# A Minibinder Against PqqD, Edit by Edit

A tyrosine stood on one β-strand of the binding site, offering a ring for packing and a hydroxyl for hydrogen bonding. It belonged to the target, coenzyme PQQ synthesis protein D (PqqD) from Hyphomicrobiales. The binder was a 63-residue miniprotein. Every structure here, and every gain, loss or tie, was a computational estimate rather than a measurement.

Target sequence: MSKITSDTLFEHTPWVVVRPQKDNYLFYNSRTDELHLIPATGHAAYTLCDGLRTIDDITSELSDVIIVEPDVLQQRVTEFLAALETRGLLARADRHD

Starting binder: MSDFYEKMMEKASELHLIALEELGEQMSPEERERRIRRHRRRMERARRGGDEEARRRYGPLEL

Here is the predicted structure of the unmutated complex.
């Protein structure tokens, strides 16, 4: 239902607890009672979701550490954030200006 | 079961407990007990099923 566009903004949901575990992070969604294991690169993307950064902004910041074709990285970021939204770890932020 | 998943499952159980304590007053005692039992069953199932089951439930979501 939720089409992601260049104007889509994501922010953290308030019911998620995050703790590091070795080279990964464990996410607990207290709303769904589900745990997710997310590697450091995905956690970096999650951290950048501040309700103000667009997909392009997040992709640009990650391109400093993930060296792939720009369109490939953008698609991977888009799909990953959608997966986090589906799991309730992210929500859409205010899309008005 | 591999050391990776065993240690990950230990940390997951610790986090689950911490999170339930933080939400204690926001959650009914019945729901809290239900989640504790559900988590216990998930852990038992993962241990019984080995790495394949642990990966299915707790495998990483990768960017």
């Amino acid at each position: 239902m939720s089409k992601i566009t260049s104007d889509t903004l994501f922010e953290h949901t308030p019911w998620v607890v995050v703790r590091p575990q070795k080279d990964n992070y464990l996410f607990y969604n207290s709303r769904t009672d589900e745990l997710h294991l997310i590697p450091a690169t995905g956690h970096a993307a999650y951290t950048l979701c501040d309700g103000l950064r667009t997909i392009d902004d997040i992709t640009s910041e990650l391109s400093d550490v993930i060296i792939v074709e720009p369109d490939v990285l953008q698609q991977r970021v888009t799909e990953f954030l959608a997966a986090l939204e589906t799991r309730g770890l992210l929500a859409r932020a205010d899309r008005h200006d | 079961m591999s050391d990776f998943y065993e240690k990950m499952m230990e940390k997951a159980s610790e986090l689950h407990l911490i999170a339930l304590e933080e939400l204690g007053e926001q959650m009914s005692p019945e729901e809290r007990e239900r989640r504790i039992r559900r988590h216990r069953r998930r852990m038992e199932r993962a241990r019984r099923g080995g790495d394949e089951e642990a990966r299915r439930r707790y495998g990483p979501l990768e960017l």

The binder's first helix lay across the target's strands near that tyrosine, Tyr28, while its tail ran past the target's Leu37 toward a group of helices. Each round edited the incumbent, the best binder so far, and was compared with it.

## Round 1: Ala12Glu

Ala12, in the binder's first helix, only grazed the target's Leu26 and Leu35. Once it became glutamate, the predicted interaction was undermined. The longer side chain reached the target's Tyr28 and Leu35, but probably paid for bringing a charge onto a nonpolar surface.

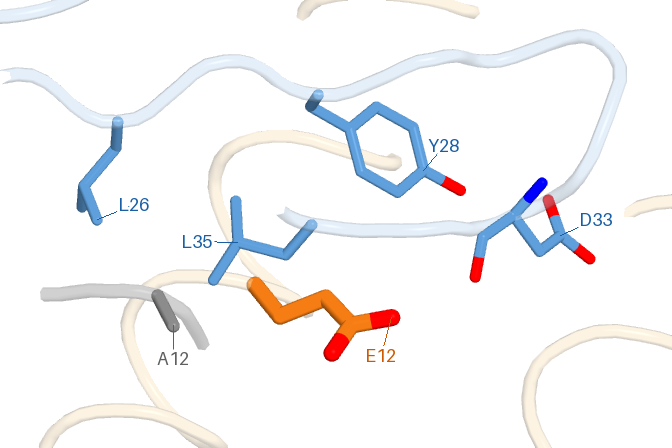
Ala12Glu beside Leu26, Tyr28, Asp33 and Leu35, with the old side chain gray, the new one orange and target residues blue. These views use one predicted model apiece and draw its polar contacts as dashes; the text counts only contacts that most of the models share.

## Round 2: Lys11Arg/Arg35Leu/Leu61Met/Glu62Pro

The binder's Lys11 rested on the target's Gln21, and Arg35, in the second helix, hydrogen-bonded to Tyr28 and the Ser30 backbone. In the tail, Leu61 met the target's His36, Ile38 and Arg87, and Glu62 met Pro39. With these four edits, the binder likely ranked below the incumbent.

Arg11 hydrogen-bonded to the target's Gln21 and Met61 added Ala83 and Leu84, while Pro62 made little contact. Leucine at binder position 35 could not keep arginine's hydrogen bonds, one possible cost among several.

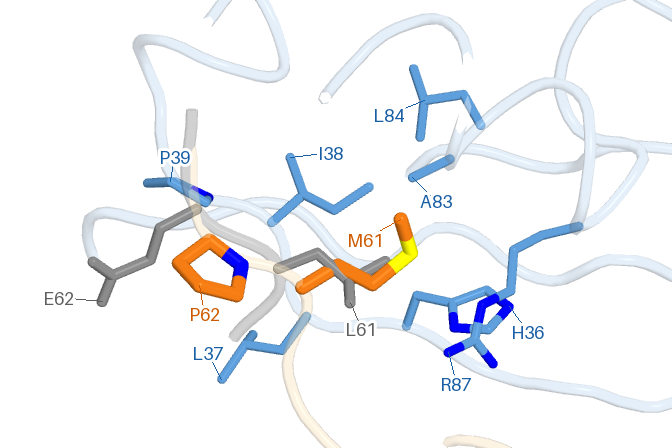
Leu61Met and Glu62Pro near the target's His36, Ile38, Pro39 and Arg87.

## Round 3: His39Phe

His39, in the binder's second helix, just brushed the target's Leu35. The binder carrying phenylalanine there matched the incumbent in predicted binding. The new ring found no lasting partner, suggesting little had been at stake.

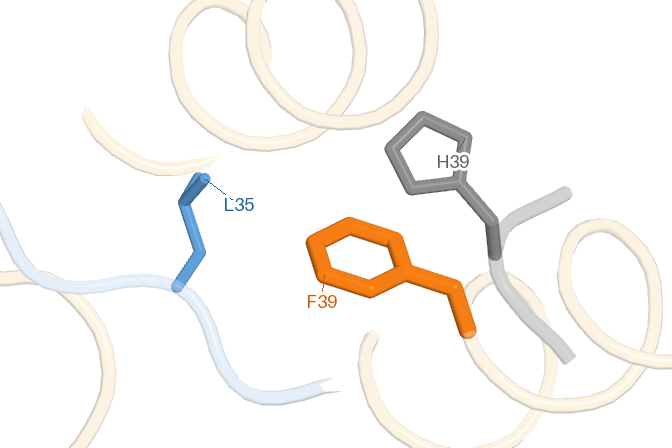
His39Phe with the target's Leu35.

## Round 4: Ala19Tyr

The binder's Ala19 sat against the target's Tyr28. Once tyrosine replaced it, the modelled interaction was weakened. Yet the new ring touched the target's Val17, Arg19, Tyr28 and Leu35 and hydrogen-bonded to the backbone of Arg19 and Leu26. These contacts did not explain the loss, though the bulk may have hindered close seating of the helix.

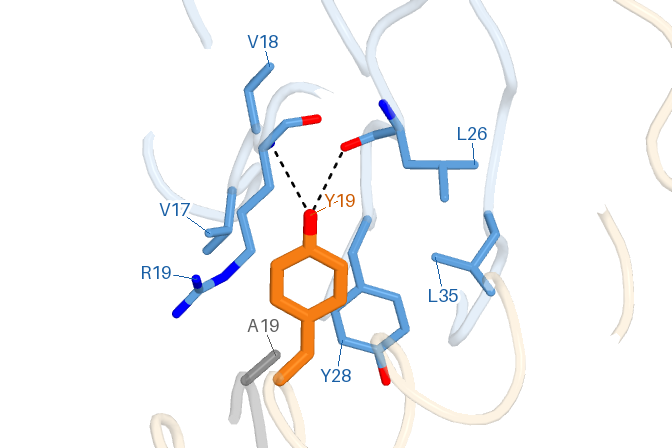
Ala19Tyr among the target's Val17, Arg19, Leu26, Tyr28 and Leu35.

## Round 5: Tyr58Thr

Tyr58, on the binder's short strand, lightly touched the target's Leu35 and Leu37. With threonine there, the binder likely ranked far below the incumbent. Thr58 lay against Leu35, but the binder's His16 and Arg35 lost hydrogen bonds to the target's Asp33 and Tyr28. The tyrosine may have supported the binder's own shape.

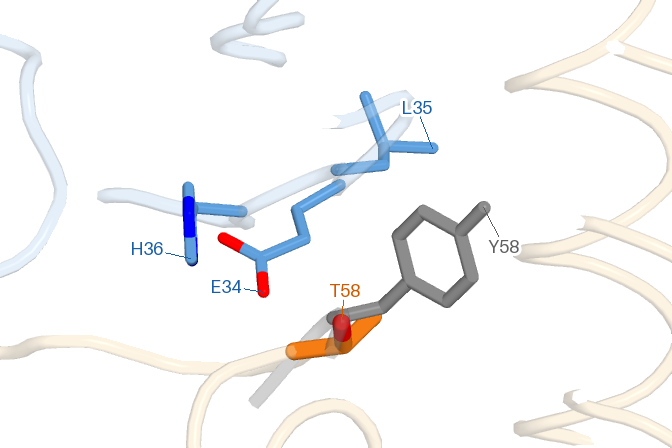
Tyr58Thr near the target's Glu34, Leu35 and His36, with the old binder laid onto the new pose.

## Round 6: Leu63Phe

The binder's last residue, Leu63, nestled among the target's Thr41, Ile66, Val77 and Phe80, its backbone hydrogen-bonded to Arg76. The binder carrying phenylalanine outperformed the incumbent in predicted binding and took its place.

Phe63 kept those contacts and extended its packing to the target's Gly42, Leu62 and Arg76. The larger ring probably filled this mostly nonpolar pocket more completely. Elsewhere, the binder's Met8 and Ala12 settled against the target's Leu35, while His16 and Arg35 lost their hydrogen bonds to Asp33 and Tyr28. Those bonds were apparently dispensable.

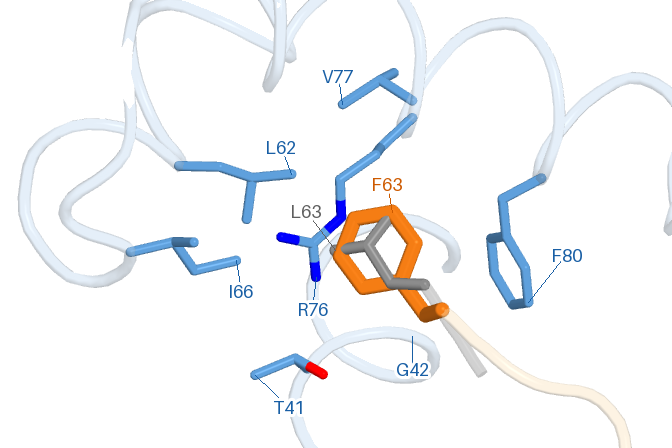
Leu63Phe among the target's Thr41, Gly42, Leu62, Ile66, Arg76, Val77 and Phe80.

## Round 7: Lys11Ser/Glu22Asp/Arg38Glu/Arg57Tyr

The binder's Lys11 now touched the target's Leu26, Glu22 formed a salt bridge with Arg19, and Arg38 skirted Ser30, Arg31 and Asp33. Arg57, in the third helix, contacted the target's Glu34 and hydrogen-bonded to the Thr32 and Leu35 backbones. Once all four changed, the predicted interaction was severely undermined.

Ser11 moved to the target's Gln21, Asp22 lost the bridge, Glu38 had no stable partner, and Tyr57 merely grazed Leu35. The lost backbone bonds may have mattered, but no edit was isolated here.

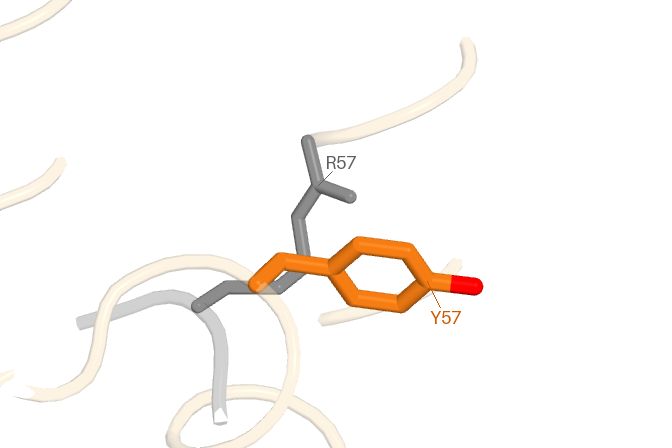
Arg57Tyr, with the old binder laid onto the new pose and no target residue close enough to draw.

## Round 8: Leu61Ile

The binder's Leu61 lay against the target's His36, Ile38 and Arg87 and paired its backbone with Leu37. With isoleucine, the binder likely ranked alongside the incumbent, which stayed. Ile61 kept these contacts and added the target's Phe80 and Leu84, while the binder's Phe63 lost some packing. Either isomer seemed to suit this hydrophobic recess.

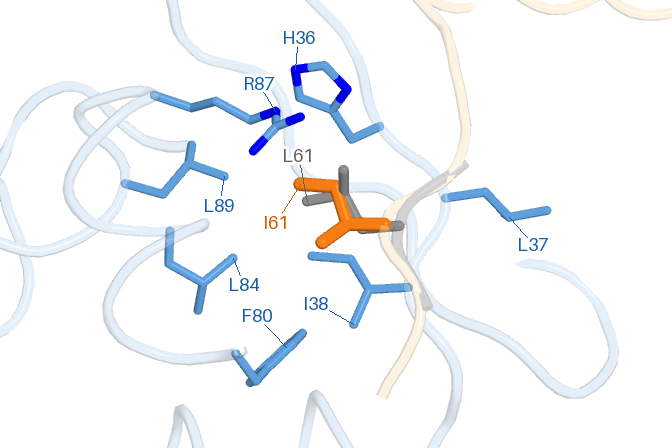
Leu61Ile near the target's His36, Ile38, Phe80, Leu84 and Arg87.

## Round 9: Leu61Asn

The same leucine, still against the target's His36, Ile38 and Arg87, became asparagine. This binder fell far short of the incumbent in predicted binding. Asn61 hydrogen-bonded to the target's Arg87 and Leu37 backbone but left His36. Burying an amide costs its interactions with water, and the new bonds probably could not repay that and the lost nonpolar packing.

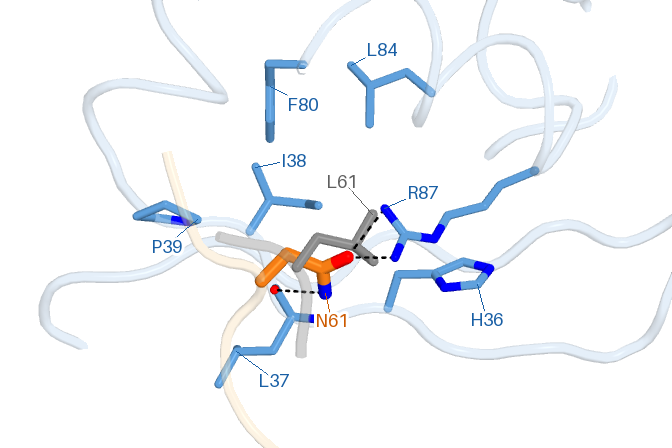
Leu61Asn near the target's His36, Leu37, Ile38 and Arg87.

## Round 10: Met8Leu/Arg57Lys/Leu61Trp/Phe63Leu

The binder's Met8 touched the target's Leu26, Leu35 and His36, and Arg57 bonded to the Thr32 and Leu35 backbones. Leu61 and Phe63 occupied their recess and pocket. Once all four were replaced, the computed interaction was greatly weakened.

Leu8 reached only the target's Leu37, Lys57 lost the backbone bonds, and Trp61 traded His36 for Phe80, Ala83 and Leu84. Leu63 undid the earlier gain at that position, probably accounting for part of the decline.

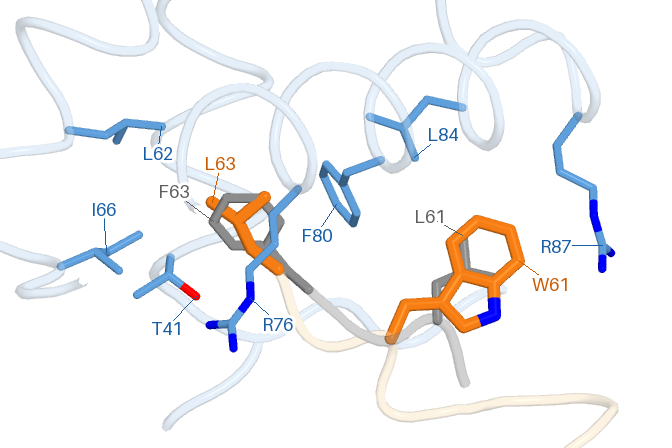
Phe63Leu and Leu61Trp near the target's Thr41, Ile66, Phe80, Leu84 and Arg87.

## Round 11: Lys11Phe/Arg42Asn/Pro60Thr/Leu61Ile

The binder's Lys11 touched the target's Leu26, while Arg42 contacted Arg31 and Thr32 and formed a salt bridge with Asp33. Pro60 grazed the target's Leu37, and Leu61 sat beside Ile38. With these edits, the binder likely ranked above the incumbent, and all four were carried forward.

Phe11 covered the target's Gln21 and Leu26, Asn42 hydrogen-bonded to Asp33, Thr60 leaned on Leu37, and Ile61 again reached Phe80 and Leu84. The binder's Gly59 gained a backbone bond to the target's Leu35. Leu61Ile alone had been neutral, so the gain probably involved the other edits, perhaps through broader packing and better strand pairing.

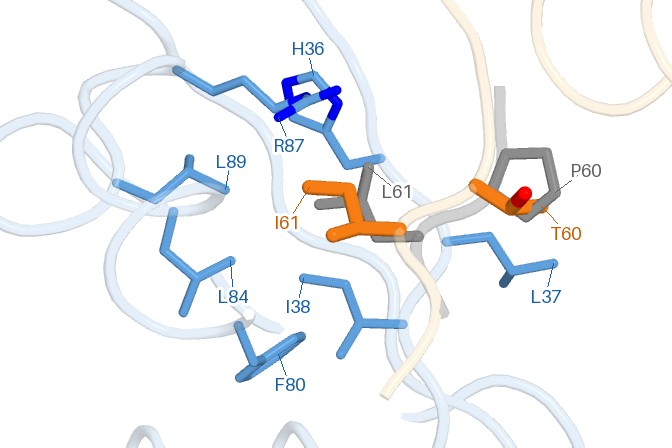
Leu61Ile and Pro60Thr near the target's His36, Leu37, Ile38, Phe80 and Leu84.

## Round 12: Glu22Asp

The binder's Glu22 held a salt bridge to the target's Arg19. The binder carrying aspartate equalled the incumbent in predicted binding and was not adopted. The shorter acid scarcely reached Arg19, suggesting that the bridge contributed little, as is common when water competes for both charges.

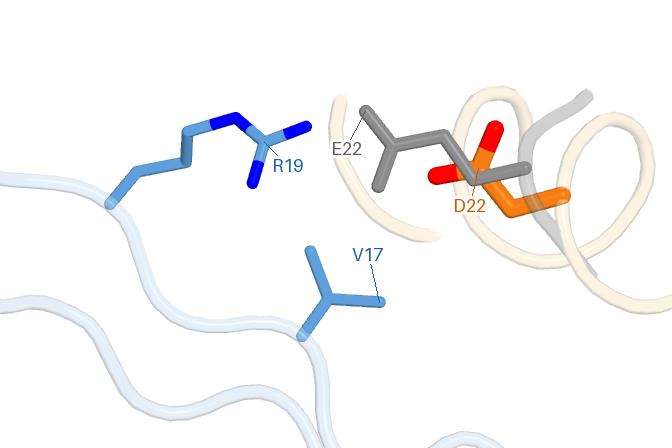
Glu22Asp with the target's Val17 and Arg19.

## Round 13: Met8Tyr/Ile18Phe/Arg57Gln/Glu62Met

The binder's Met8 spanned the target's Leu35, His36 and Leu37, and Arg57 paired its backbone with Leu35. Ile18 brushed the target's Val17 and Arg19, and Glu62 brushed Phe80. Once these were changed, the predicted interaction was badly undermined.

Tyr8 kept only the target's Leu37, Phe18 and Gln57 made no persistent contact, and Met62 remained marginal. A loosened hold around the target's Leu35 was a plausible cause, though no single edit could be blamed.

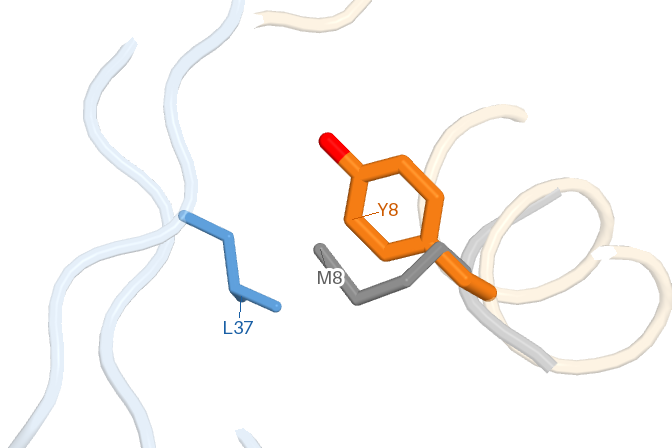
Met8Tyr with the target's Leu37, the old binder laid onto the new pose.

## Round 14: Phe4Ile

Phe4, near the start of the binder's first helix, had only glancing contact with the target's Leu37. With isoleucine, the binder likely ranked far below the incumbent. Ile4 lost that contact, and the binder's Arg35 lost its bond to the target's Ser30 backbone. Such small changes hardly explained the drop; the ring may have braced the binder's fold.

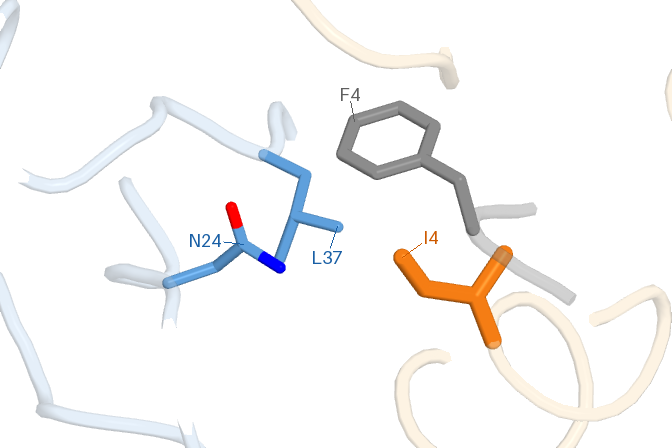
Phe4Ile near the target's Asn24 and Leu37, with the old binder laid onto the new pose.

## Round 15: Phe11Ile/Leu23Trp/Tyr58Phe/Phe63Leu

The binder's Phe11 covered the target's Gln21 and Leu26, Leu23 touched Trp15, Tyr58 touched Leu35, and Phe63 filled the helical pocket. The binder carrying all four edits underperformed the incumbent in predicted binding.

Ile11 exchanged the target's Gln21 for Leu35, Trp23 added Val16 and Val17, and Phe58 kept Leu35. Leu63 gave up packing against the target's Gly42 and Arg76, a likely contributor given round 6, and the binder's Leu15 and Ala19 also lost contacts.

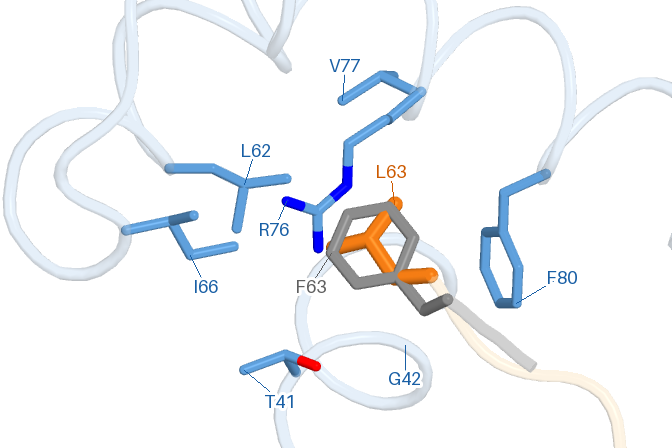
Phe63Leu among the target's Thr41, Gly42, Ile66, Arg76, Val77 and Phe80.

## Round 16: His16Glu/Glu22Arg/Arg35Gln/Glu62Asp

The binder's His16 rested on the target's Tyr28, Glu22 paired with Arg19, Arg35 hydrogen-bonded to Ser30, and Glu62 grazed Phe80. Once the four edits were made, the predicted interaction was severely weakened, and no reliable binding geometry emerged. Glu16 near the target's Asp33 and Arg22 near its Arg19 might have brought like charges together, but this remained conjecture.

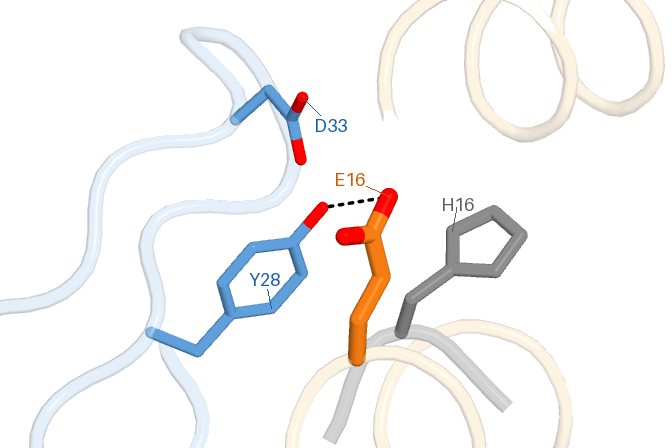
His16Glu with the target's Tyr28 and Asp33.

## Round 17: Ala12Met/Leu15Asp/Arg38Val/Tyr58Trp

The binder's Ala12 and Tyr58 touched the target's Leu35, Leu15 lay across Arg19, Leu26 and Tyr28, and Arg38 bonded to the Ser30 and Arg31 backbones. With these edits, the binder likely ranked far below the incumbent. Its placement was too uncertain to assign contacts. Putting a carboxylate where Leu15 had covered largely nonpolar surface was one suspect.

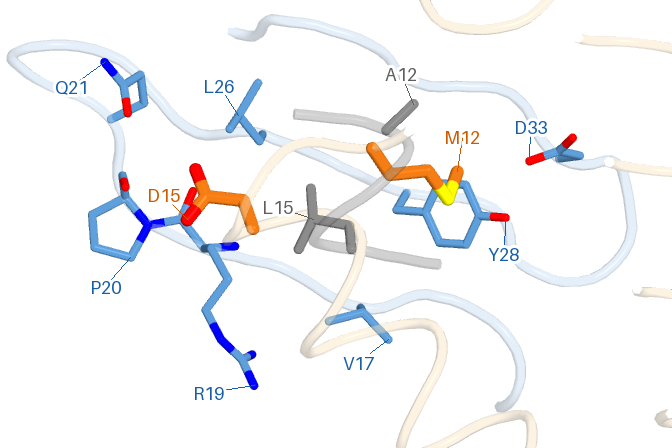
Leu15Asp and Ala12Met near the target's Arg19, Leu26 and Tyr28, with the variant laid onto the earlier design's pose.

## Round 18: Met8Ile

The binder's Met8 stretched over the target's Leu35, His36 and Leu37. The binder carrying isoleucine trailed the incumbent in predicted binding. Ile8 only skimmed Leu35. Methionine's long, flexible chain probably fitted this surface better, consistent with the narrower contacts of leucine and tyrosine at the same position.

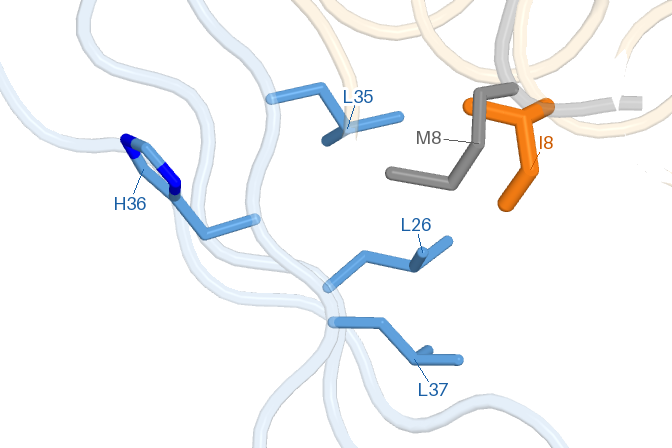
Met8Ile near the target's Leu26, Leu35, His36 and Leu37.

## Round 19: Ile18Gln/Glu22Tyr/Arg38Tyr/Tyr58Trp

The binder's Ile18 grazed the target's Val17 and Arg19, Glu22 paired with Arg19, Arg38 held the Ser30 and Arg31 backbones, and Tyr58 touched Leu35. Once all four changed, the modelled interaction was greatly undermined, leaving no trustworthy pose. As in round 17, Arg38 was removed and Trp58 introduced, but their effects could not be separated.

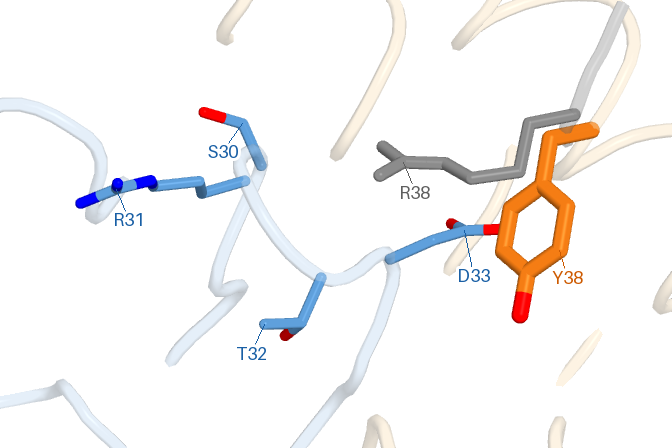
Arg38Tyr near the target's Ser30, Arg31, Thr32 and Asp33, with the variant laid onto the earlier design's pose.

## The final design: Lys11Phe/Arg42Asn/Pro60Thr/Leu61Ile/Leu63Phe

The best design overall came from round 11 and included Phe63 from round 6. It was predicted to bind far better than the starting binder, with a confidently modelled interface.

Final binder: MSDFYEKMMEFASELHLIALEELGEQMSPEERERRIRRHRRNMERARRGGDEEARRRYGTIEF

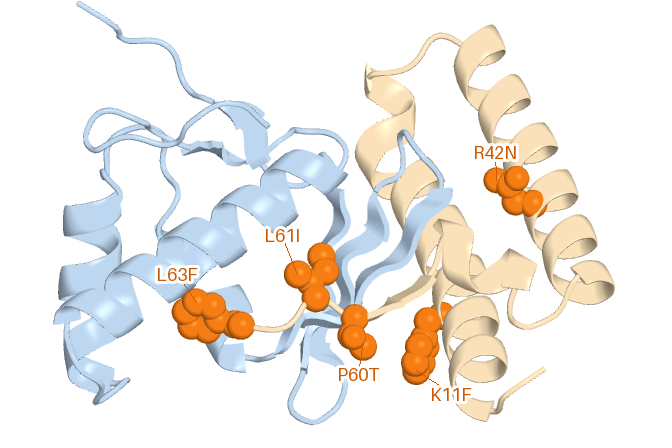
The whole final complex, with the target pale blue, the binder pale orange and side chains that differ from the start as orange spheres.

## What the predictions favored

The predictions favored a tail anchored by hydrophobic side chains: phenylalanine at binder position 63, among the target's Thr41, Ile66, Val77 and Phe80, and leucine or isoleucine at 61, beside Ile38. Just before them, the binder's backbone at 57, 59 and 61 paired with the target's Leu35 and Leu37.

Against the target's strands, they favored a flexible methionine at binder position 8 and small residues at 12 and 19. The best design also placed Phe11 and Leu15 on the target's Leu26, and hydrogen-bonded to the Ser30–Asp33 stretch through Arg35, Arg38, His39 and Asn42, although the individual worth of these contacts was not established. The binder's salt bridge from Glu22 appeared expendable.

The predictions argued against asparagine at binder position 61, a charge at 12, a bulky ring at 19, and replacing the aromatic Phe4 or Tyr58 with smaller side chains, however slight their target contacts looked.